Engineer: This site mixes exposed charges, strand backbone and small hydrophobic patches, so a binder has to cover the greasy parts without stranding the polar groups. The target is a DUF6916 domain-containing protein from Burkholderiaceae, and the binder is an antibody Fv.

Target sequence: MSVLPTHDELVQLLGQVLTIETADEAALPLTQTRLTDAPAGLPMDSSYDCYLAHFELPANVRLPQDTYRFRVPDGRHWLLFVSPTRPLASGAGTLCAVIHRKKSDDQAATGLATPHA

Starting design: VH: EVQLLESGGGLVQPGGSLRLSCAASGFTSSSTWDSWVRQAPGKGLEWVSSIFSGSGSTYYADSVKGRFTISRDNSKNTLYLQMNSLRAEDTAVYYCARIEFDDDDFSKFKHVWGQGTTVTVSS VL: QAVLTQPASLSASPGASASLTCTLRSGINVSKKIIYWYQQKPGSPPQYLLRYASESLKQQGSGVPSRFSGSKDASANAGILLISGLQSEDEADYYCMIKQDNSWVFGGGTKLTVL

This is the structural model for those sequences.
């Protein structure tokens, strides 16, 4: 089952504030974040999509490389592995996820309950 | 007060080049989505290109890909559109538009447009 | 088939309501898109009004009156801009937009006349 957002889902959410939570069952809120870019990447082969998700953190917030839960205000959420990247000119921290998603998961998702919903 | 002011439009022959500028003032955020949108006489809006200030990623409409280059000078808070190999169908008013995300309230953003600059491609 | 289809014109009386539709092409599901709305008066640049995906995922533009609101009609595969309590200054062209593959796609626009 897919626990990853599609590229189109990310493109729709550009500029949107999400909540980063711990990945465990507690889902403890850590910080807000803003999805700021979702560029396309080079897929492994024709059965995969590859894209990035770039996130901005609030001033003075830093998170280490790890898997976190990213929650949309509408209740959707995903587990994403993210790494810190070069801070913005303002000094704000950033995170990046590189996502490789098998295209067959788009077709399977219509017949299943949403993950974590 | 946030403002966008375009400049650099004019009359140019087919095959020519032109560089548009969009000066931003009153903005303090480093996180912006900057775009060029054009409107041909009597027609609707057509997206041309975007650049994201954080990653520097650029995006282009198919109609301009390979001919136009969007860029940004963060030190001058200025957006550019380099237009090469101009064609008659590039004749339009060119608007710059910005989405600036609020540094203090992450749930807010500003989406503002400039007044436009006119490009006429005619022999 | 155009990606977004808007009626070319619409007329309504002062004080009434206008419902402007933005229909997505077959194969693009309105339930998966944020619909952006813009107003353009003659001789002026466009101005951002609002965006709508759902009641839990929407945003009103700064200074835009609450009589402007967004919604969706899933059965028609359409976004809707509702303008209630119409005023003469609401006479303008209205454009919808969606993001598709990191591109912006605009509708053809609707000219609203307030008679």
């Amino acid at each position: 089952m897919s626990v990853l957002p599609t590229h189109d889902e990310l493109v729709q959410l550009l500029g949107q504030v999400l909540t980063i939570e711990t990945a465990d069952e507690a889902a403890l809120p850590l910080t807000q974040t803003r999805l700021t870019d979702a560029p396309a990447g080079l897929p492994m082969d024709s059965s995969y999509d590859c894209y990035l998700a770039h996130f901005e953190l609030p001033a003075n917030v830093r998170l280490p490389q790890d898997t976190y839960r990213f929650r949309v205000p509408d209740g959707r959420h995903w587990l994403l592995f993210v790494s810190p990247t070069r801070p913005l000119a303002s000094g704000a921290g950033t995170l990046c996820a590189v996502i490789h998603r098998k295209k067959s998961d788009d077709q399977a998702a219509t017949g299943l309950a949403t993950p974590h919903a | 007060e946030v403002q966008l002011l375009e400049s650099g439009g004019g009359l140019v022959q087919p095959g020519g080049s032109l560089r548009l500028s969009c000066a931003a003032s009153g903005f303090t955020s480093s996180s912006t989505w900057d775009s060029w949108v054009r409107q041909a006489p009597g027609k609707g809006l057509e997206w041309v290109s975007s650049i994201f200030s954080g990653s520097g990623s650029t995006y282009y409409a198919d109609s301009v890909k390979g001919r136009f280059t969007i860029s940004r000078d963060n030190s001058k808070n200025t957006l550019y559109l380099q237009m090469n190999s101009l064609r008659a169908e590039d004749t339009a008013v060119y608007y710059c538009a910005r989405i600036e995300f609020d540094d203090d309230d992450f749930s807010k953003f500003k989406h503002v447009w400039g007044q436009g600059t006119t490009v006429t491609v005619s022999s | 088939q155009a990606v977004l289809t808007q009626p070319a014109s619409l007329s309504a009386s002062p004080g009434a309501s206008a419902s402007l539709t933005c229909t997505l092409r077959s194969g693009i599901n309105v339930s998966k898109k944020i619909i952006y709305w813009y107003q353009q008066k003659p001789g002026s640049p466009p101005q951002y009004l609002l965006r709508y995906a759902s009641e839990s995922l929407k945003q009103q533009g700064s200074g835009v009156p609450s009589r402007f609101s967004g919604s969706k009609d899933a059965s028609a595969n359409a976004g809707i801009l509702l303008i209630s309590g119409l005023q003469s200054e609401d006479e303008a062209d209205y454009y919808c937009m969606i993001k598709q593959d990191n591109s912006w796609v605009f509708g053809g626009g609707t000219k609203l006349t307030v008679l």

Analyst: Every structure and binding verdict here is computed rather than measured. Numbering runs sequentially along each chain. The heavy chain mainly meets target Arg34, Thr36, Asp37 and Glu56, while the light chain meets target Asp8, Gln12, Gln16 and Asp74. Each mutant is compared with its parent, the best design so far.

Engineer: In which direction does light-chain p.Tyr36Phe/p.Leu57Thr push binding?

Analyst: Sharply downward, by prediction. Light-chain Tyr36, which grazes target Leu14, loses its hydroxyl, and Leu57, which rests against target Gln16, becomes smaller and more polar. The mutant has no reliable placement, so its contacts are unknown and neither mutation can be singled out.

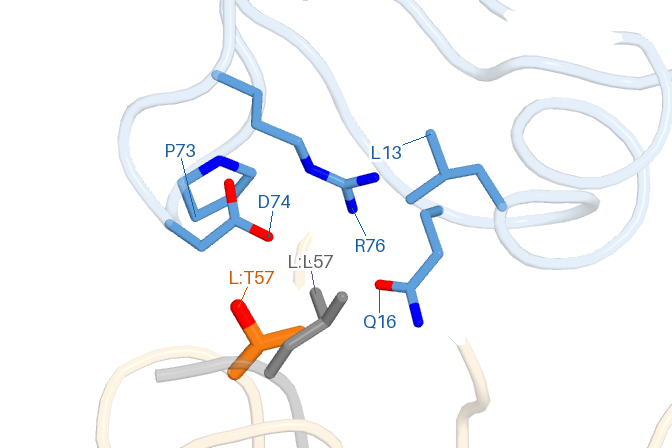
Light-chain p.Leu57Thr, with the old side chain gray, the new one orange, and target Leu13, Gln16, Pro73, Asp74 and Arg76 blue. Each close-up shows one of several predicted models, with close polar atoms joined by dashes; a bond that most other predictions lack is treated as absent in the text.

Engineer: How's binding affected by heavy-chain p.Ser55Thr/p.Phe101Tyr?

Analyst: Very negatively, in the prediction. Heavy-chain Ser55 hydrogen-bonds to target Asp37, and Phe101 lies against target Gly15 and Arg34. The mutant adds only a methyl and a hydroxyl, yet its binding mode becomes uncertain. The contacts don't explain why.

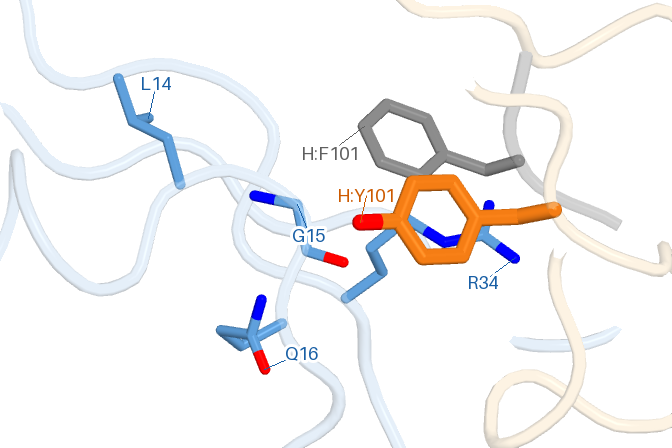
Heavy-chain p.Phe101Tyr beside target Leu14, Gly15, Gln16 and Arg34.

Engineer: Comment on whether heavy-chain p.Phe101Leu/p.Asp102Leu favours or disfavours binding.

Analyst: It strongly disfavours predicted binding, leaving no trustworthy complex. Heavy-chain position 101 loses the flat ring that meets target Gly15 and Arg34. Heavy-chain Asp102 makes a backbone hydrogen bond to that arginine, which leucine could in principle keep, so altered packing or lost negative charge may be responsible.

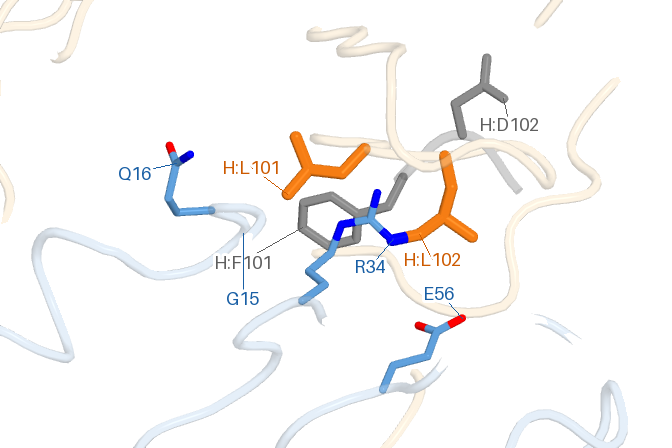
Heavy-chain p.Phe101Leu/p.Asp102Leu with target Gly15, Gln16, Arg34 and Glu56.

Engineer: Assume heavy-chain p.Tyr59Val/p.Ser107Thr is introduced. Is binding predicted to drop?

Analyst: Yes, it's predicted to drop steeply. Heavy-chain Tyr59 hydrogen-bonds to target Asp37, whereas Ser107 only brushes target Val17. Valine's side chain cannot make that bond, a plausible cause, though the mutant's structure is too uncertain to confirm it.

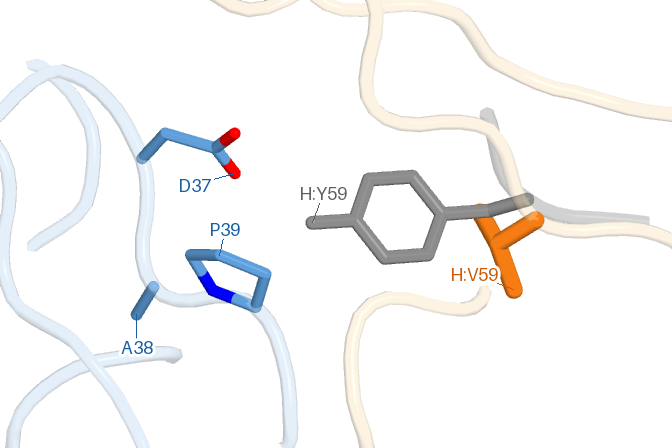
Heavy-chain p.Tyr59Val, overlaid on the parent's pose, near target Asp37, Ala38 and Pro39.

Engineer: Is binding enhanced by heavy-chain p.Trp33Glu/light-chain p.Lys99Arg?

Analyst: Yes, predicted binding is greatly enhanced, and this mutant replaces the starting design as parent. Heavy-chain Trp33 covers target Leu14 and hydrogen-bonds to the target Thr36 backbone, while its replacement makes no lasting contact. Light-chain Arg99 keeps lysine's backbone hydrogen bond to target Gln12 and adds packing against target Val11 and Leu14. Its broad guanidinium group may help it take over that patch.

Elsewhere, heavy-chain Lys108 gains a backbone hydrogen bond to target Arg34, heavy-chain Ser55 settles against target Asp37, and light-chain Leu57 reaches target Asp74. The credit belongs to the pair.

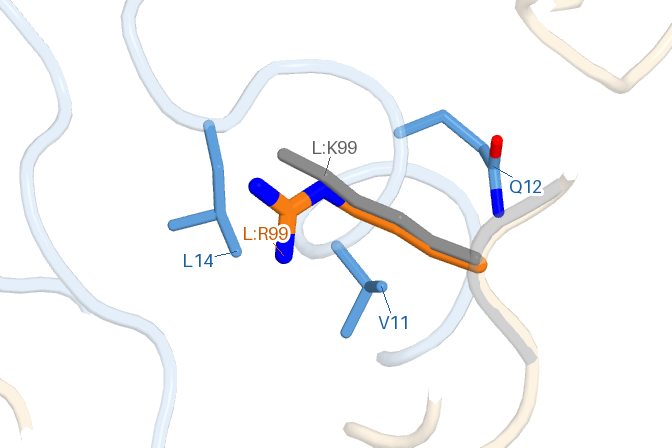
Light-chain p.Lys99Arg with target Val11, Gln12 and Leu14.

Engineer: Could heavy-chain p.Ser31Arg/light-chain p.Lys33Val cost the binder some of its grip?

Analyst: Yes, the modelled grip loosens greatly, and no dependable pose remains. Light-chain Lys33 forms a salt bridge with target Asp8 and leans on target Gln12, and valine cannot supply that charge. Heavy-chain Ser31 only skims target Thr36, Glu56 and Leu88, where arginine may be too bulky.

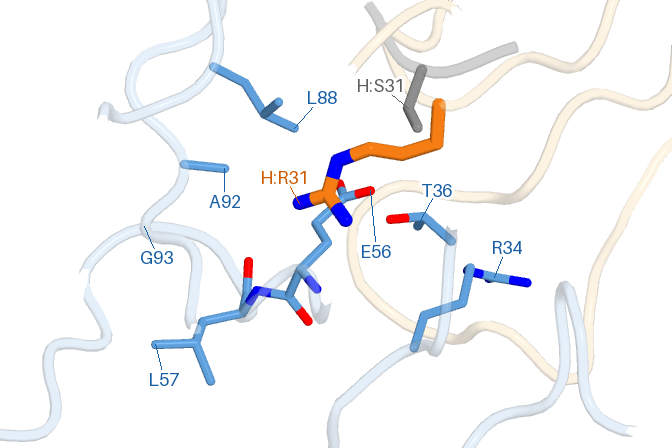
Heavy-chain p.Ser31Arg, overlaid on the parent's pose, near target Arg34, Thr36, Glu56 and Leu88.

Engineer: Which way does heavy-chain p.Tyr59Met/light-chain p.Arg99Phe push binding?

Analyst: Far downward, as computed, with the new contacts unresolved. In this parent, heavy-chain Tyr59 only lightly meets target Asp37, Ala38 and Pro39. Light-chain Arg99 is more engaged, and a rigid ring may be unable to follow its path across target Val11 and Leu14.

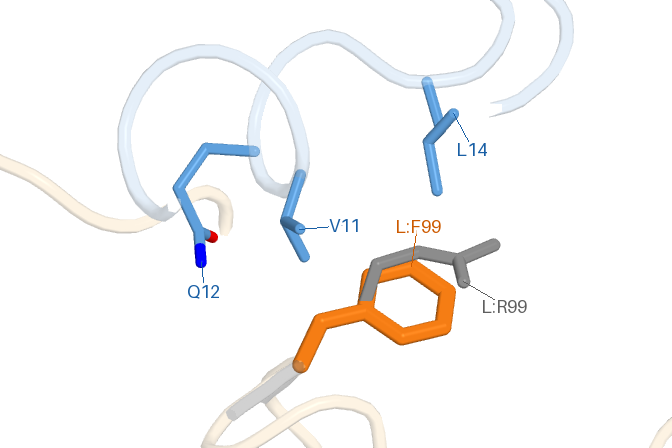
Light-chain p.Arg99Phe, overlaid on the parent's pose, with target Val11, Gln12 and Leu14.

Engineer: How's binding affected by heavy-chain p.Asp103Asn/light-chain p.Arg99Leu?

Analyst: Negatively, by a large predicted margin. Heavy-chain Asp103 sits near target Glu56, so neutralising it should ease repulsion. However, leucine shortens the light-chain side chain spanning target Val11 and Leu14, which may outweigh any relief. Without a credible pose, the two effects can't be separated.

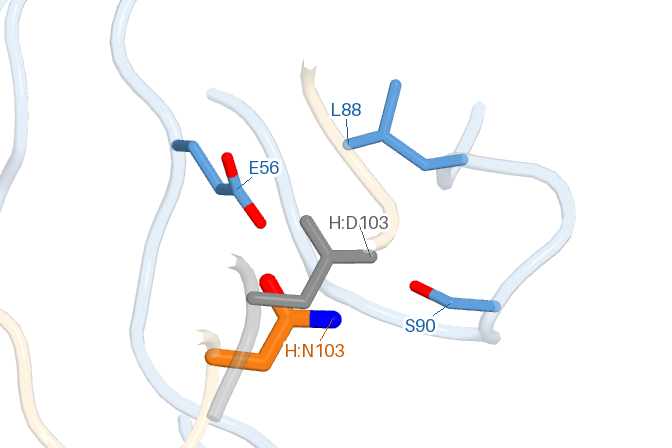
Heavy-chain p.Asp103Asn near target Glu56, Leu88 and Ser90.

Engineer: Does light-chain p.Ser56Lys/p.Arg99Leu favour or disfavour binding?

Analyst: It disfavours predicted binding. Light-chain Lys56 lies against target Asp74, which serine scarcely reaches. Light-chain Leu99 keeps target Val11 and the backbone bond to target Gln12 but loses target Leu14, and heavy-chain Phe106 loses target Glu56. This suggests that position 99 needs reach as well as hydrophobic surface.

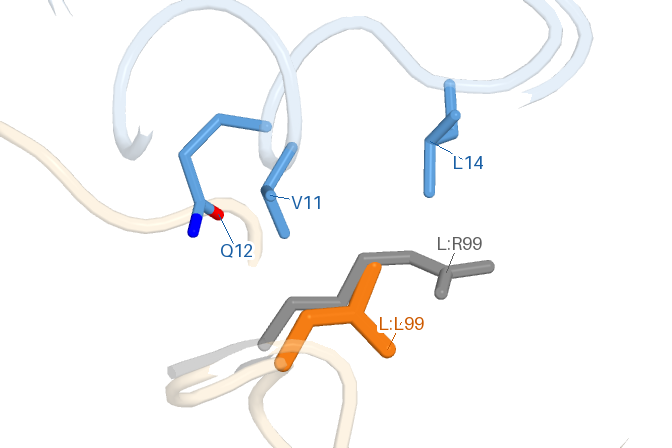
Light-chain p.Arg99Leu with target Val11, Gln12 and Leu14.

Engineer: Assume heavy-chain p.Phe106Met/light-chain p.Arg99Gln is introduced. Is binding predicted to drop?

Analyst: Yes, a large drop is predicted, with no settled binding mode. Heavy-chain Phe106 nestles among target Val17, Gln32 to Arg34 and Glu56 to Pro58, with a backbone hydrogen bond to Arg34. Methionine gives up that ring, while light-chain Gln99 is uncharged and may be too short to span target Val11 and Leu14. Either could contribute.

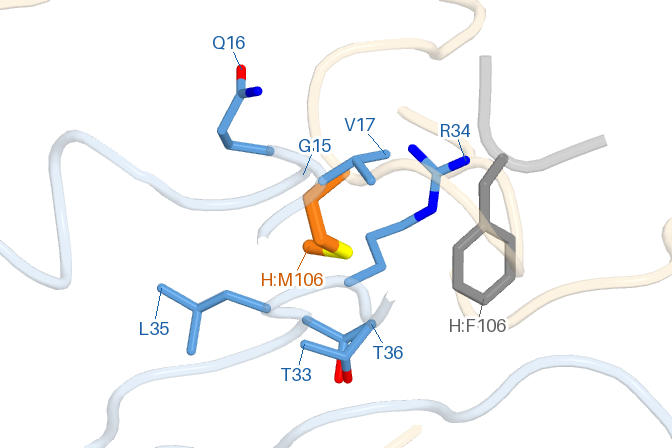
Heavy-chain p.Phe106Met, overlaid on the parent's pose, near target Val17, Thr33 and Arg34.

Engineer: Is binding enhanced by heavy-chain p.Ser55Tyr/light-chain p.Ser54Arg?

Analyst: No, predicted binding is diminished. Heavy-chain Tyr55 still meets target His54 but loses serine's hydrogen bond and packing with target Asp37. Light-chain position 54 goes from no steady contact to a salt bridge with target Asp74, yet light-chain Leu57 loses target Val72, Pro73 and Asp74. The new charge pair apparently doesn't repay those losses.

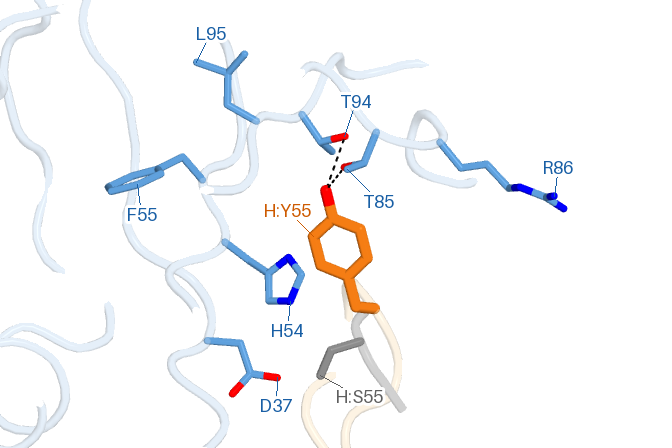
Heavy-chain p.Ser55Tyr near target Asp37, His54 and Phe55.

Engineer: Could heavy-chain p.Phe52Asp/light-chain p.Tyr36Trp cost the binder some grip?

Analyst: Yes, the predicted grip is much looser. Heavy-chain Phe52 rests on target Asp37, so aspartate would put like charges together. Light-chain Tyr36 just reaches target Leu14, and tryptophan could crowd that spot. Both are inferences, since the mutant can't be placed reliably.

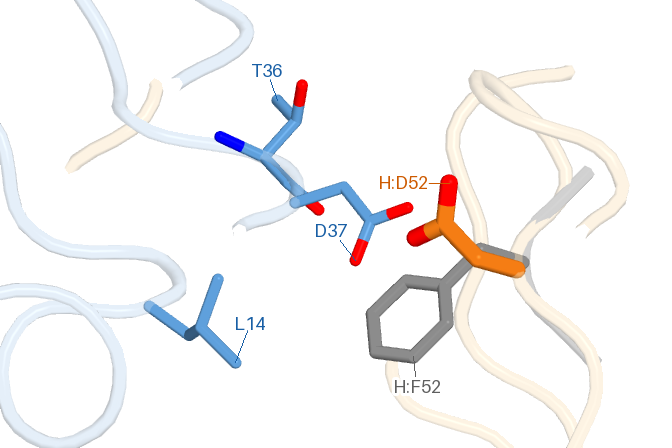
Heavy-chain p.Phe52Asp, overlaid on the parent's pose, with target Leu14, Thr36 and Asp37.

Engineer: In which direction does heavy-chain p.Phe106Ile/light-chain p.Arg99Tyr push binding?

Analyst: Steeply downward in the prediction, with no convincing complex. Branched isoleucine replaces the heavy-chain ring between target Val17 and Pro58, and tyrosine replaces the flexible light-chain arginine over target Val11 and Leu14. Every mutant replacing that arginine so far fares worse, which implicates it, although each carries a second mutation.

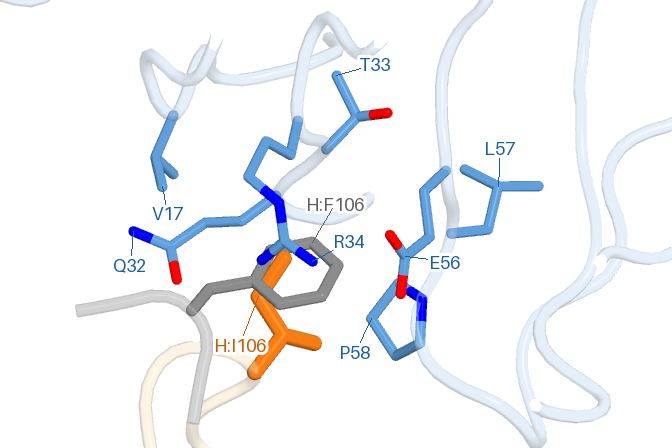
Heavy-chain p.Phe106Ile among target Val17, Arg34, Glu56 and Pro58.

Engineer: How's binding affected by heavy-chain p.Phe106Gln/light-chain p.Ile34Leu?

Analyst: It isn't, really: predicted binding is about level, and the parent stays. Heavy-chain Gln106 retains only target Val17, and heavy-chain positions 106 and 108 both lose their backbone bonds to target Arg34. Light-chain Leu34 keeps the backbone bond to target Gln12 but loses the packing, while light-chain Ser56 gains packing against target Asp74. The contacts don't explain so little change. The ring seems more dispensable than it looks, which further implicates light-chain Arg99 in the earlier drops.

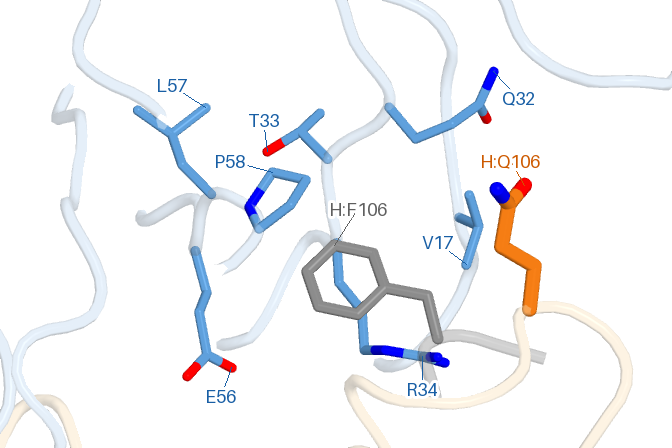
Heavy-chain p.Phe106Gln among target Val17, Arg34, Glu56 and Pro58.

Engineer: Comment on whether heavy-chain p.Ser55Thr/p.Phe101Tyr favours or disfavours binding in this parent.

Analyst: It favours predicted binding, and the mutant becomes the parent. Heavy-chain Thr55 keeps the hydrogen bond to target Asp37 and the packing with target Asp37 and His54. Heavy-chain Tyr101 keeps target Gly15, Arg34 and Thr36, while heavy-chain Lys108 loses its backbone bond to Arg34. A snugger fit is possible, but the contacts don't account for the gain. The same pair fares far worse in the starting design, so its effect appears to depend on heavy-chain Glu33, light-chain Arg99 or both.

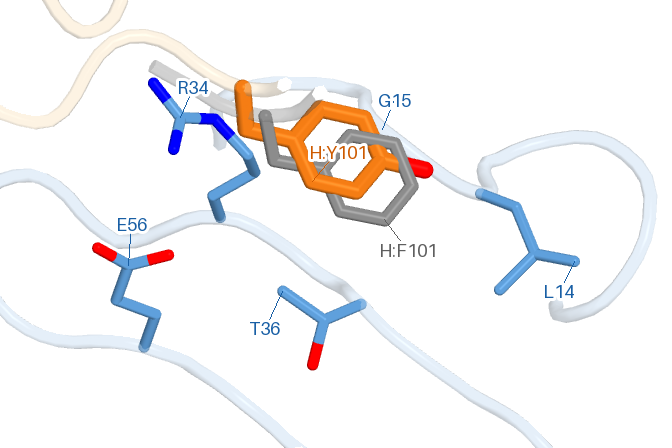
Heavy-chain p.Phe101Tyr with target Leu14, Gly15, Arg34, Thr36 and Glu56.

Engineer: Which design is best overall?

Analyst: The one carrying heavy-chain p.Trp33Glu/p.Ser55Thr/p.Phe101Tyr and light-chain p.Lys99Arg. Its interface is confidently modelled, and its predicted binding is far better than the starting design's.

Final design: VH: EVQLLESGGGLVQPGGSLRLSCAASGFTSSSTEDSWVRQAPGKGLEWVSSIFSGTGSTYYADSVKGRFTISRDNSKNTLYLQMNSLRAEDTAVYYCARIEYDDDDFSKFKHVWGQGTTVTVSS VL: QAVLTQPASLSASPGASASLTCTLRSGINVSKKIIYWYQQKPGSPPQYLLRYASESLKQQGSGVPSRFSGSKDASANAGILLISGLQSEDEADYYCMIRQDNSWVFGGGTKLTVL

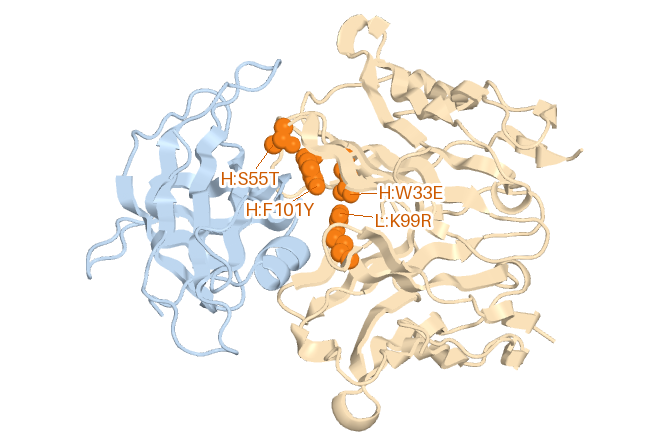
The whole final complex, with the target pale blue, the binder pale orange and the side chains that differ from the start as orange spheres.

Engineer: What does this target want from a binder?

Analyst: The predictions favour a long arginine at light-chain 99 across target Val11 and Leu14, paired with glutamate at heavy-chain 33. In that setting, they favour a small hydroxyl side chain, threonine, at heavy-chain 55 beside target Asp37, together with aromatic tyrosine at heavy-chain 101 against target Gly15 and Arg34. They also support keeping light-chain Lys33's charge near target Asp8, light-chain Leu57's packing on target Val72 to Asp74, and heavy-chain Phe52 and Tyr59 around target Asp37. Heavy-chain 106 can tolerate glutamine, at least alongside light-chain Leu34.

They argue against shorter or aromatic replacements for light-chain Arg99, an acid at heavy-chain 52, a bulky ring at heavy-chain 55, and salt bridges gained at the expense of packing. All of these preferences come from paired mutations, and a pair's predicted effect can reverse when the parent changes.